# Reshaping a minibinder for a DnaB-like helicase N-terminal domain

The target, a DnaB-like helicase N-terminal domain-containing protein from Actinomycetes: MNEVAFDRVPPQDLEAERSVLGGMMINKDAIADVLEVLQGEDFYRPAHTSIYAVILDLFSRGEPADAVTVSAELQRRGELDRIGGRTYIFDLVNGVPTAANTGYYAHIVREQAQLRSLIEVGTRITQLGYTTDGADVAELLNTAQSEVFQMTESRTKNGAHPPTCRSP

The starting binder, 81 residues long: MRRTLEELERDPRFRRLFEARKAYLLENYGYDDDRIAVSYAKYLSALFAIIDDDDLDIDAAFDLLERADAAGYPRFRALDR

Computed backbone of the complex, before any changes:
């Protein structure tokens, strides 16, 4: 056996995800860079989505978003234990030698999320082909085309319309 | 576990680490004395929780904090040992 595909693990790069979060907690300028590239649902691991949300909440309030403050806020929300405790949060920071590459890793995370979206769309298109309820073939084909079009149009992440750099 | 908190607070590593954090908070966020006092308590509590809740020995817990601080702030001043 050699060419048999591995089990089809969804596209992901957990080390890139850890590098993004660690970089955001090291240098607040990296937070702004990441915000321009990805959104919370781009993380594969749900625990990372929770950490990201806390980082953004602290950042939006003008507060430090570091391992100490992030772990305290996760504890206040009752989420810290399921994420892996304070040690996990500090390990994210310790695993990143510099915040300088945080934007680079954010693009990797974003690309993995886009690949997962492609798989989901492909699955839905495949299922359209097995539709047995008598649907019009032309409508099924239009649906498939729309799915692909929506995926390629997702420049605004997670429903945000134009970035608002100066909202009141 | 109050006895453990006092042990941590007396450890020279804690004073060194918190002084570095204090400088960071002052320089980047303009903290006043009241916010520094709150930050002190939070930092000590975080260290304690790492030891008690996450089951790290004291030396490992300090190493964890020191590495995280070194990644995010100016290098700690050399301590006499």
């Amino acid at each position: 056996m050699n060419e048999v595909a591995f089990d089809r693990v969804p596209p992901q790069d957990l080390e890139a995800e850890r590098s993004v979060l660690g970089g955001m907690m090291i240098n607040k300028d990296a937070i702004a860079d990441v915000l321009e590239v990805l959104q919370g649902e781009d993380f594969y691991r749900p625990a990372h989505t929770s950490i990201y949300a806390v980082i953004l909440d602290l950042f939006s309030r003008g507060e430090p978003a570091d391992a100490v403050t992030v772990s305290a806020e996760l504890q206040r929300r009752g989420e810290l234990d399921r994420i892996g405790g304070r040690t996990y949060i500090f390990d994210l920071v310790n695993g990143v030698p510099t915040a300088a590459n945080t934007g680079y890793y954010a693009h990797i995370v974003r690309e993995q999320a886009q690949l997962r979206s492609l798989i989901e769309v492909g699955t839905r298109i495949t299922q359209l082909g097995y539709t047995t309820d008598g649907a019009d073939v032309a409508e099924l084909l239009n649906t498939a085309q729309s799915e692909v079009f929506q995926m390629t149009e997702s420049r605004t992440k997670n429903g945000a319309h134009p970035p608002t750099c100066r909202s009141p | 576990m109050r006895r453990t908190l006092e042990e941590l607070e007396r450890d020279p590593r804690f004073r060194r680490l918190f002084e570095a954090r204090k400088a960071y908070l002052l320089e980047n966020y303009g903290y006043d004395d009241d916010r520094i006092a709150v930050s002190y308590a939070k930092y000590l509590s975080a260290l304690f929780a790492i030891i008690d809740d996450d089951d790290l020995d004291i030396d490992a817990a300090f190493d964890l904090l020191e590495r995280a601080d070194a990644a995010g702030y100016p290098r700690f001043r050399a301590l006499d040992r």

The site was largely helical, taking in the target's M25, I26 and K28, its V68, T69 and A72, and a helix running from R86 to N94. Target loops added G62, E63, P64, D66, G85, V96 and P97. The binder's helix 2 lay against the target's P64, D66 and V68, while helices 3 and 4 gathered around the target's F90.

Every structure and every effect on binding here was computed, not measured. Each variant was built on the best design so far, the current lead, and compared with it.

## Helices 3 and 4 along the target's F90 helix

What the R21→M/A68→N variant did to predicted binding was reduce it. The binder's R21 had formed a salt bridge with target D66 and rested on target V68, while its A68 sat against target F90 and V93. Methionine cannot make that salt bridge, and asparagine brings a polar group to a greasy spot. Either could have hurt, but the variant could not be placed reliably on the target.

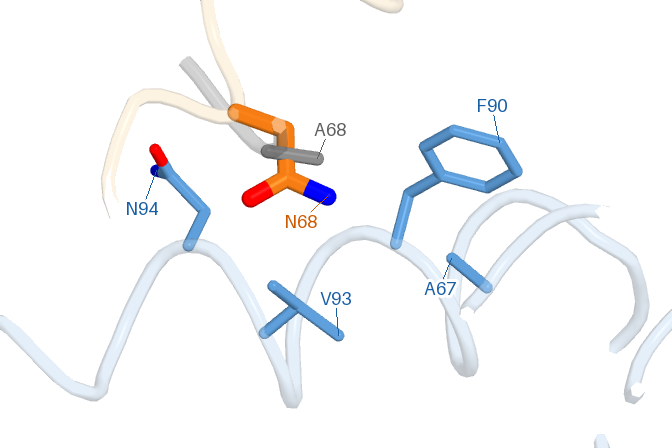
A68→N beside the target's F90, V93 and N94, with the old side chain in gray, the new one in orange and target residues in blue. Each close-up shows one of several predicted models, with close polar atoms joined by dashes; some don't hold up in repeat predictions, and the text doesn't count them.

With L64→Y/A68→V swapped in, the design ended up a weaker predicted binder, with no dependable binding position. The binder's L64 had leaned on target T87 and F90, one helical turn from its A68. Both replacements were larger, so crowding around target F90 was plausible, though neither edit was tested alone.

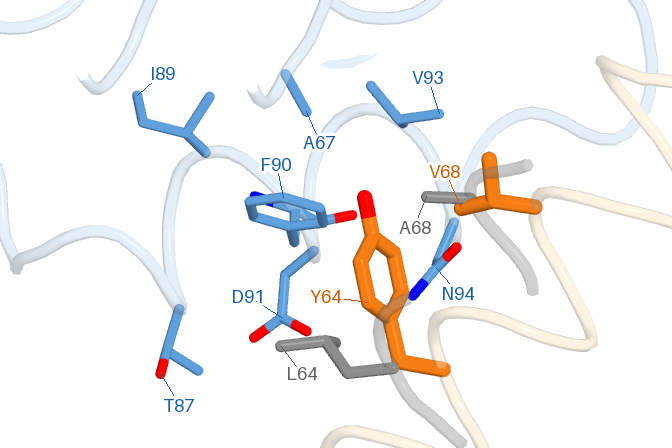
L64→Y/A68→V laid onto the earlier pose, near the target's T87, F90, D91, V93 and N94.

With D54→S, predicted binding went up, and this variant became the current lead. The binder's D54 had hydrogen-bonded to target T87 and to the backbone of target R86 and T87, whereas the shorter serine only grazed T87. The binder's L64 also lost its contact with target T87 and its backbone hydrogen bond to target N94. These losses did not explain the gain.

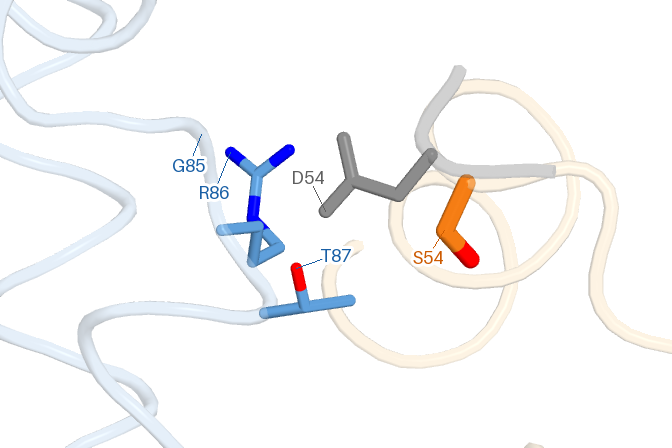
D54→S next to the target's G85, R86 and T87.

The effect of R75→Q on predicted binding was to lower it. Neither side chain, on the binder's helix 5, kept up any contact with the target, yet the binder settled into a different position. Removing the charge may have acted indirectly.

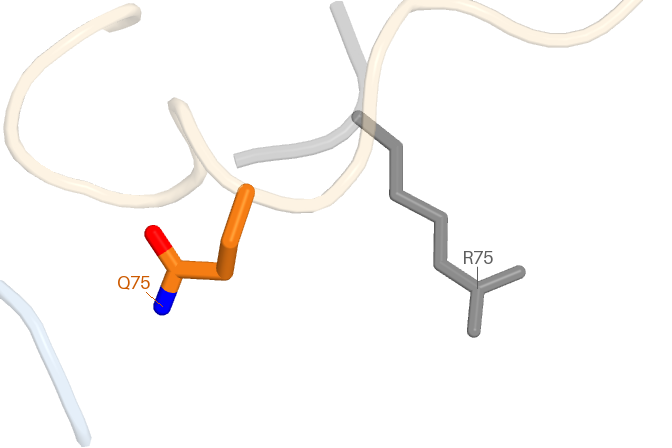
R75→Q with the old binder laid onto the new pose and no target residue near enough to draw.

## Helix 2 and the target's P64–V68 stretch

Swapping in Y29→I/A49→L left a much weaker predicted binder, with no clear placement. The binder's Y29 had spread across target K28, E63 and P64, and its A49 had sat against target R86. Isoleucine lacks the flat ring that suits a proline surface, and leucine needs more room than alanine, so both edits were suspects.

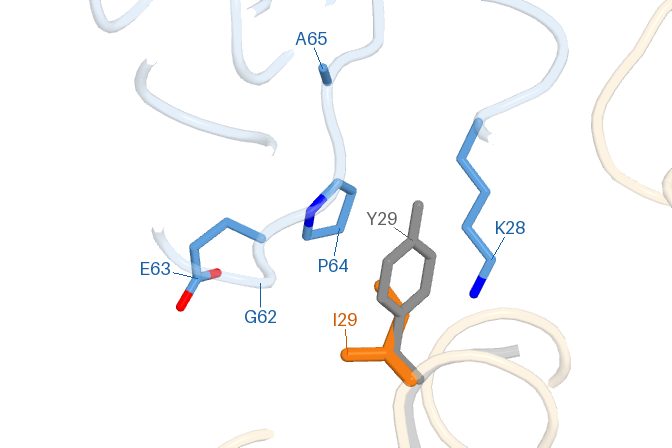
Y29→I laid onto the earlier pose, by the target's K28, G62, E63 and P64.

Under R21→Y/D80→L, predicted binding fell sharply, and the modelled complex became uncertain. The binder's D80, in a loop, had no lasting contact with the target. That pointed toward the lost salt bridge between its R21 and target D66, although this pair could not settle the matter.

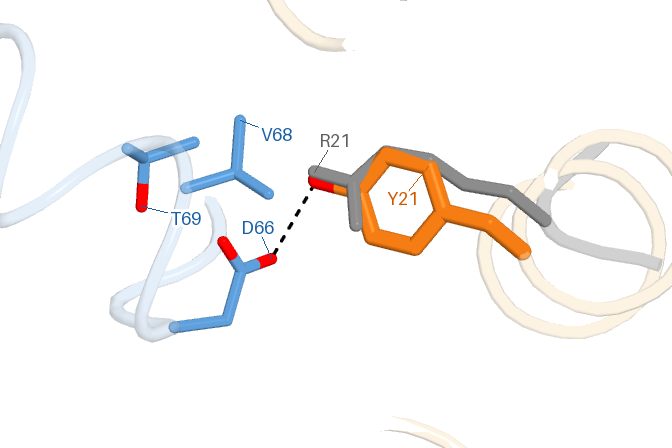
R21→Y beside the target's D66, V68 and T69.

What Y29→T/K42→F/Y73→F did to predicted binding was cut it severely, leaving no trustworthy arrangement. Threonine offered far less surface than the binder's Y29 had laid on target P64 and its neighbours. Phenylalanine replaced the binder's K42, which had only brushed target V68. In the current lead, the binder's Y73 hydrogen-bonded to target D66, and phenylalanine lacks the hydroxyl for that. Any of these could have contributed.

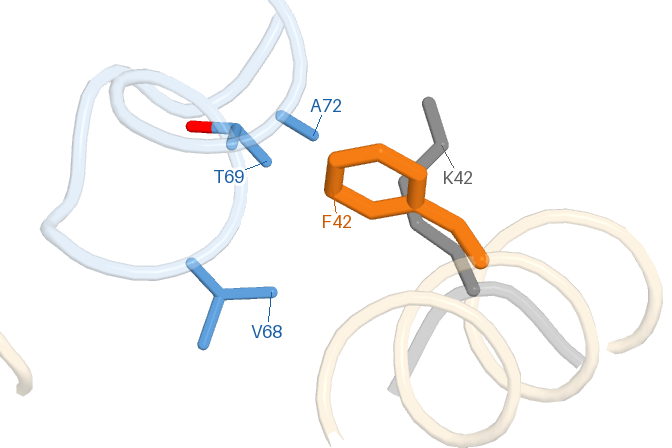
K42→F laid onto the earlier pose, near the target's V68, T69 and A72.

With L25→A/R67→D in place, the design came out a far weaker predicted binder and found no convincing position. The binder's L25 had covered target P64, and alanine probably left a gap there. The binder's R67 had only skimmed target N94, but reversing its charge may have mattered too.

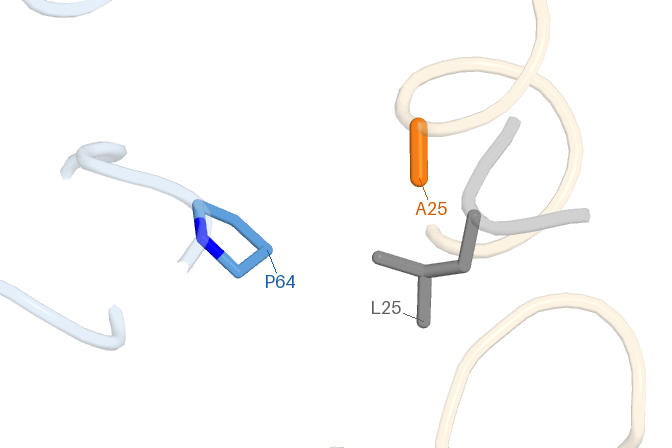
L25→A at the target's P64.

Predicted binding with L64→F/Y73→L dropped steeply, and the binder's placement was unresolved. A rigid ring replaced the leucine that had rested on target F90, while binder position 73 again gave up the hydroxyl that bonded to target D66. Both variants lacking that hydroxyl fared badly, but both carried other edits.

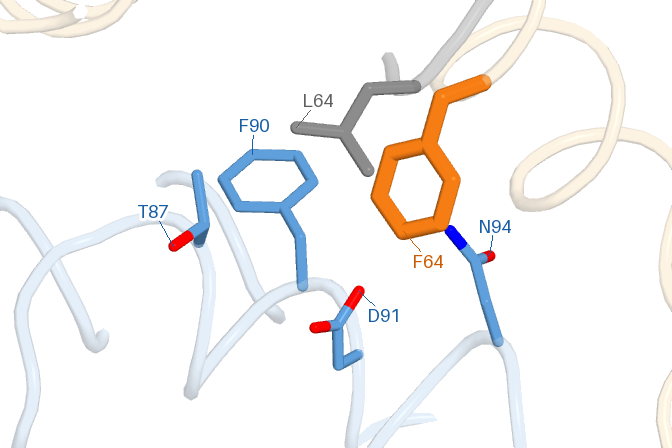
L64→F laid onto the earlier pose, among the target's T87, F90, D91 and N94.

What R21→Y alone did to predicted binding was reduce it greatly, again without a reliable complex. The edit at binder position 80 had therefore not been needed for the earlier drop. This version of the binder seemed to depend on arginine's pairing with target D66.

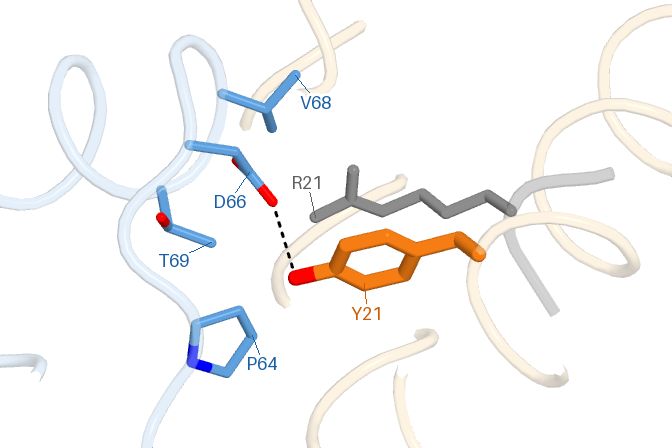
R21→Y with the target's P64, D66, V68 and T69.

## The target's I26 edge, D66 and R86

Swapping in S45→E/A71→Q gave a stronger predicted binder, which became the current lead. Binder position 45 stayed clear of the target before and after. The binder's A71 had touched target I26, and the longer glutamine reached target V93 as well, while the binder's L64 regained its backbone hydrogen bond to target N94. Glutamine's reach was the visible explanation, but an indirect contribution from the glutamate remained possible.

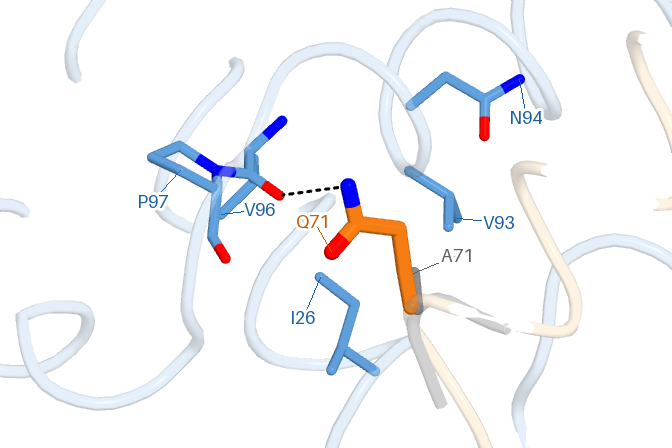
A71→Q near the target's I26, V93, N94, V96 and P97.

With R21→Y on this new lead, predicted binding went down a long way. This time the tyrosine's contacts could be seen: it hydrogen-bonded to target D66 and lay against target D66 and V68, replacing the salt bridge. However, the binder shifted, and its N28 and Y29 both lost hold of target K28. A reasonable local fit had apparently come at a cost elsewhere.

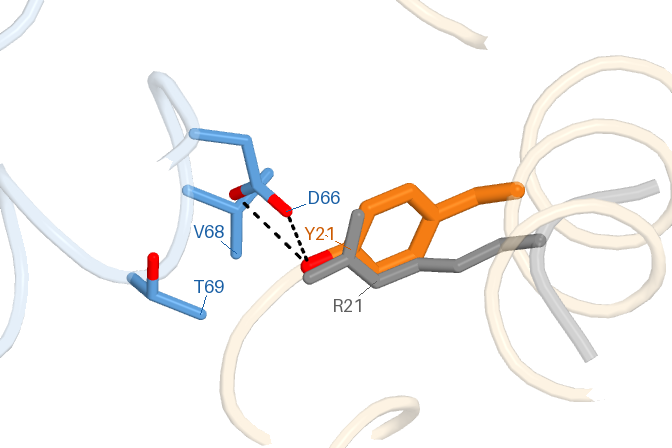
R21→Y against the target's D66, V68 and T69.

What R21→Y/I50→M/S54→D did to predicted binding was improve it, and all three edits were carried forward. The binder's Y21 made the same contacts as in the previous variant. Its M50 lay against target R86, where isoleucine had touched target F90. The restored D54 met target G85 and recovered its hydrogen bonds to target R86 and T87. These sit at the start of a helix, where free backbone NH groups suit a carboxylate. The binder's Q71 also gained hydrogen bonds to the backbone of target V93 and N94, while its Y29 lost touch with target G62.

Tyrosine alone had hurt the same lead, so the helix 3 edits, one or both, made the difference, perhaps by holding the binder in a position that suited it. Since serine had earlier beaten aspartate at binder position 54, that choice also seemed to depend on context.

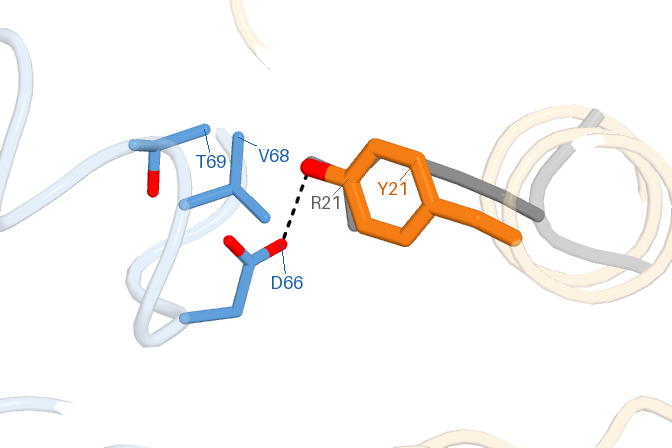
R21→Y, one of three edits in this variant, by the target's D66, V68 and T69.

## The side chains around target F90 and V68

With A46→R/L64→I swapped in, the design ended up a much weaker predicted binder with no well-defined position. The binder's A46 had lightly touched target R86 and F90, so arginine put bulk and positive charge near another arginine. Isoleucine, branched close to the backbone, may also have fitted poorly where the binder's L64 had met target T87 and F90.

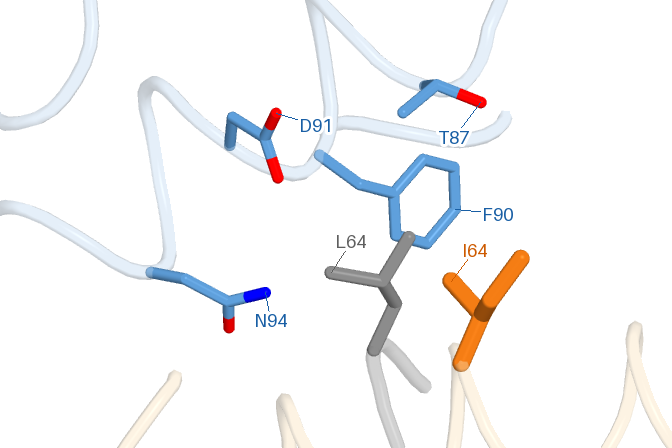
L64→I among the target's T87, F90, D91 and N94.

With L65→H, predicted binding plunged, and the complex could not be modelled with confidence. The binder's L65 had pressed against target F90. This single edit suggested that a polar ring was a poor substitute for leucine's hydrophobic surface there.

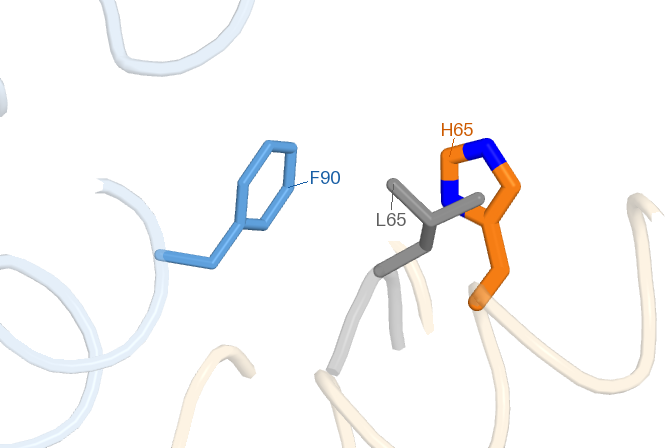
L65→H beside the target's F90.

The effect of M50→F on predicted binding was a large decrease, with no dependable placement. The binder's M50 had lain along target R86. Both isoleucine and methionine had been accommodated at this position, so the wide, rigid ring probably did not fit.

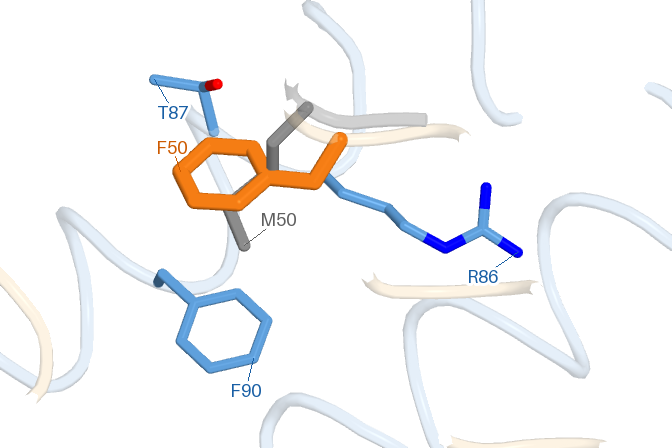
M50→F laid onto the earlier pose, near the target's R86, T87 and F90.

Swapping in Y21→W/L56→H produced a far weaker predicted binder whose position was uncertain. Tryptophan is bulkier than the binder's Y21 and lacks the hydroxyl that could bond to target D66. The binder's L56, in a loop, had made only glancing contact with target T87, but its replacement could not be cleared of blame.

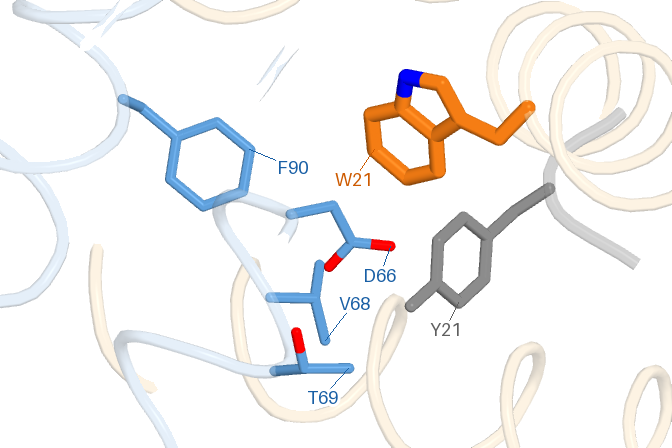
Y21→W with the target's D66, V68, T69 and F90.

With L64→Q/G72→I, predicted binding rose, and both edits were kept. The binder's Q64 gave up leucine's contact with target T87 but stayed on target F90, kept the backbone hydrogen bond to target N94, and added hydrogen bonds to target D91 and N94. A slim chain with a polar tip plausibly suited this border better than the rings or isoleucine tried earlier. The binder's I72 rested on target I26, which glycine had hardly reached. Elsewhere, the binder's A46 settled against target F90, and its Q71 lost the bond to target N94's backbone. The two edits shared the credit.

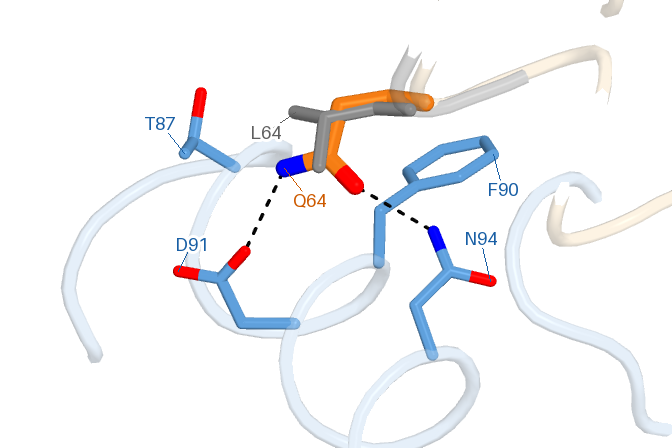
L64→Q among the target's T87, F90, D91 and N94.

## What this target wants

That last variant was the best overall, with a confidently modelled interface and far better predicted binding than the start. It carried R21→Y/S45→E/I50→M/L64→Q/A71→Q/G72→I.

The final sequence: MRRTLEELERDPRFRRLFEAYKAYLLENYGYDDDRIAVSYAKYLEALFAMIDDDDLDIDAAFDQLERADAQIYPRFRALDR

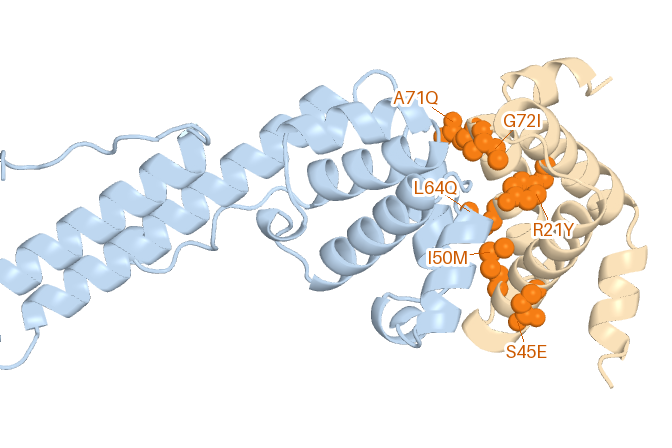
The final complex, with the target in pale blue, the binder in pale orange and the side chains that differ from the start as orange spheres.

The predictions favored a snug hydrophobic surround for target F90: alanine at binder positions 46 and 68, flexible methionine at 50 and leucine at 65. Around it, they favored polar partners, with the binder's D54 at the start of the target's R86 helix, Q64 reaching target D91 and N94, and Q71 bonding to the backbone of target V93 and V96. The binder's Q71 and I72 together covered target I26.

On the other side, the predictions favored keeping the binder's L25 and Y29 over target P64, and giving target D66 a hydrogen-bonding partner at binder position 21. Arginine served in the earlier leads, while tyrosine paid off only alongside M50 and D54.

The clearest things to avoid, each predicted to hurt on its own, were histidine at binder position 65, phenylalanine at 50, glutamine at 75, and tyrosine at 21 without its accompanying edits. Combined edits argued more tentatively against enlarging the binder's A46, A49 or A68, putting a ring at position 64, trimming L25 or Y29, and removing the hydroxyl of Y73.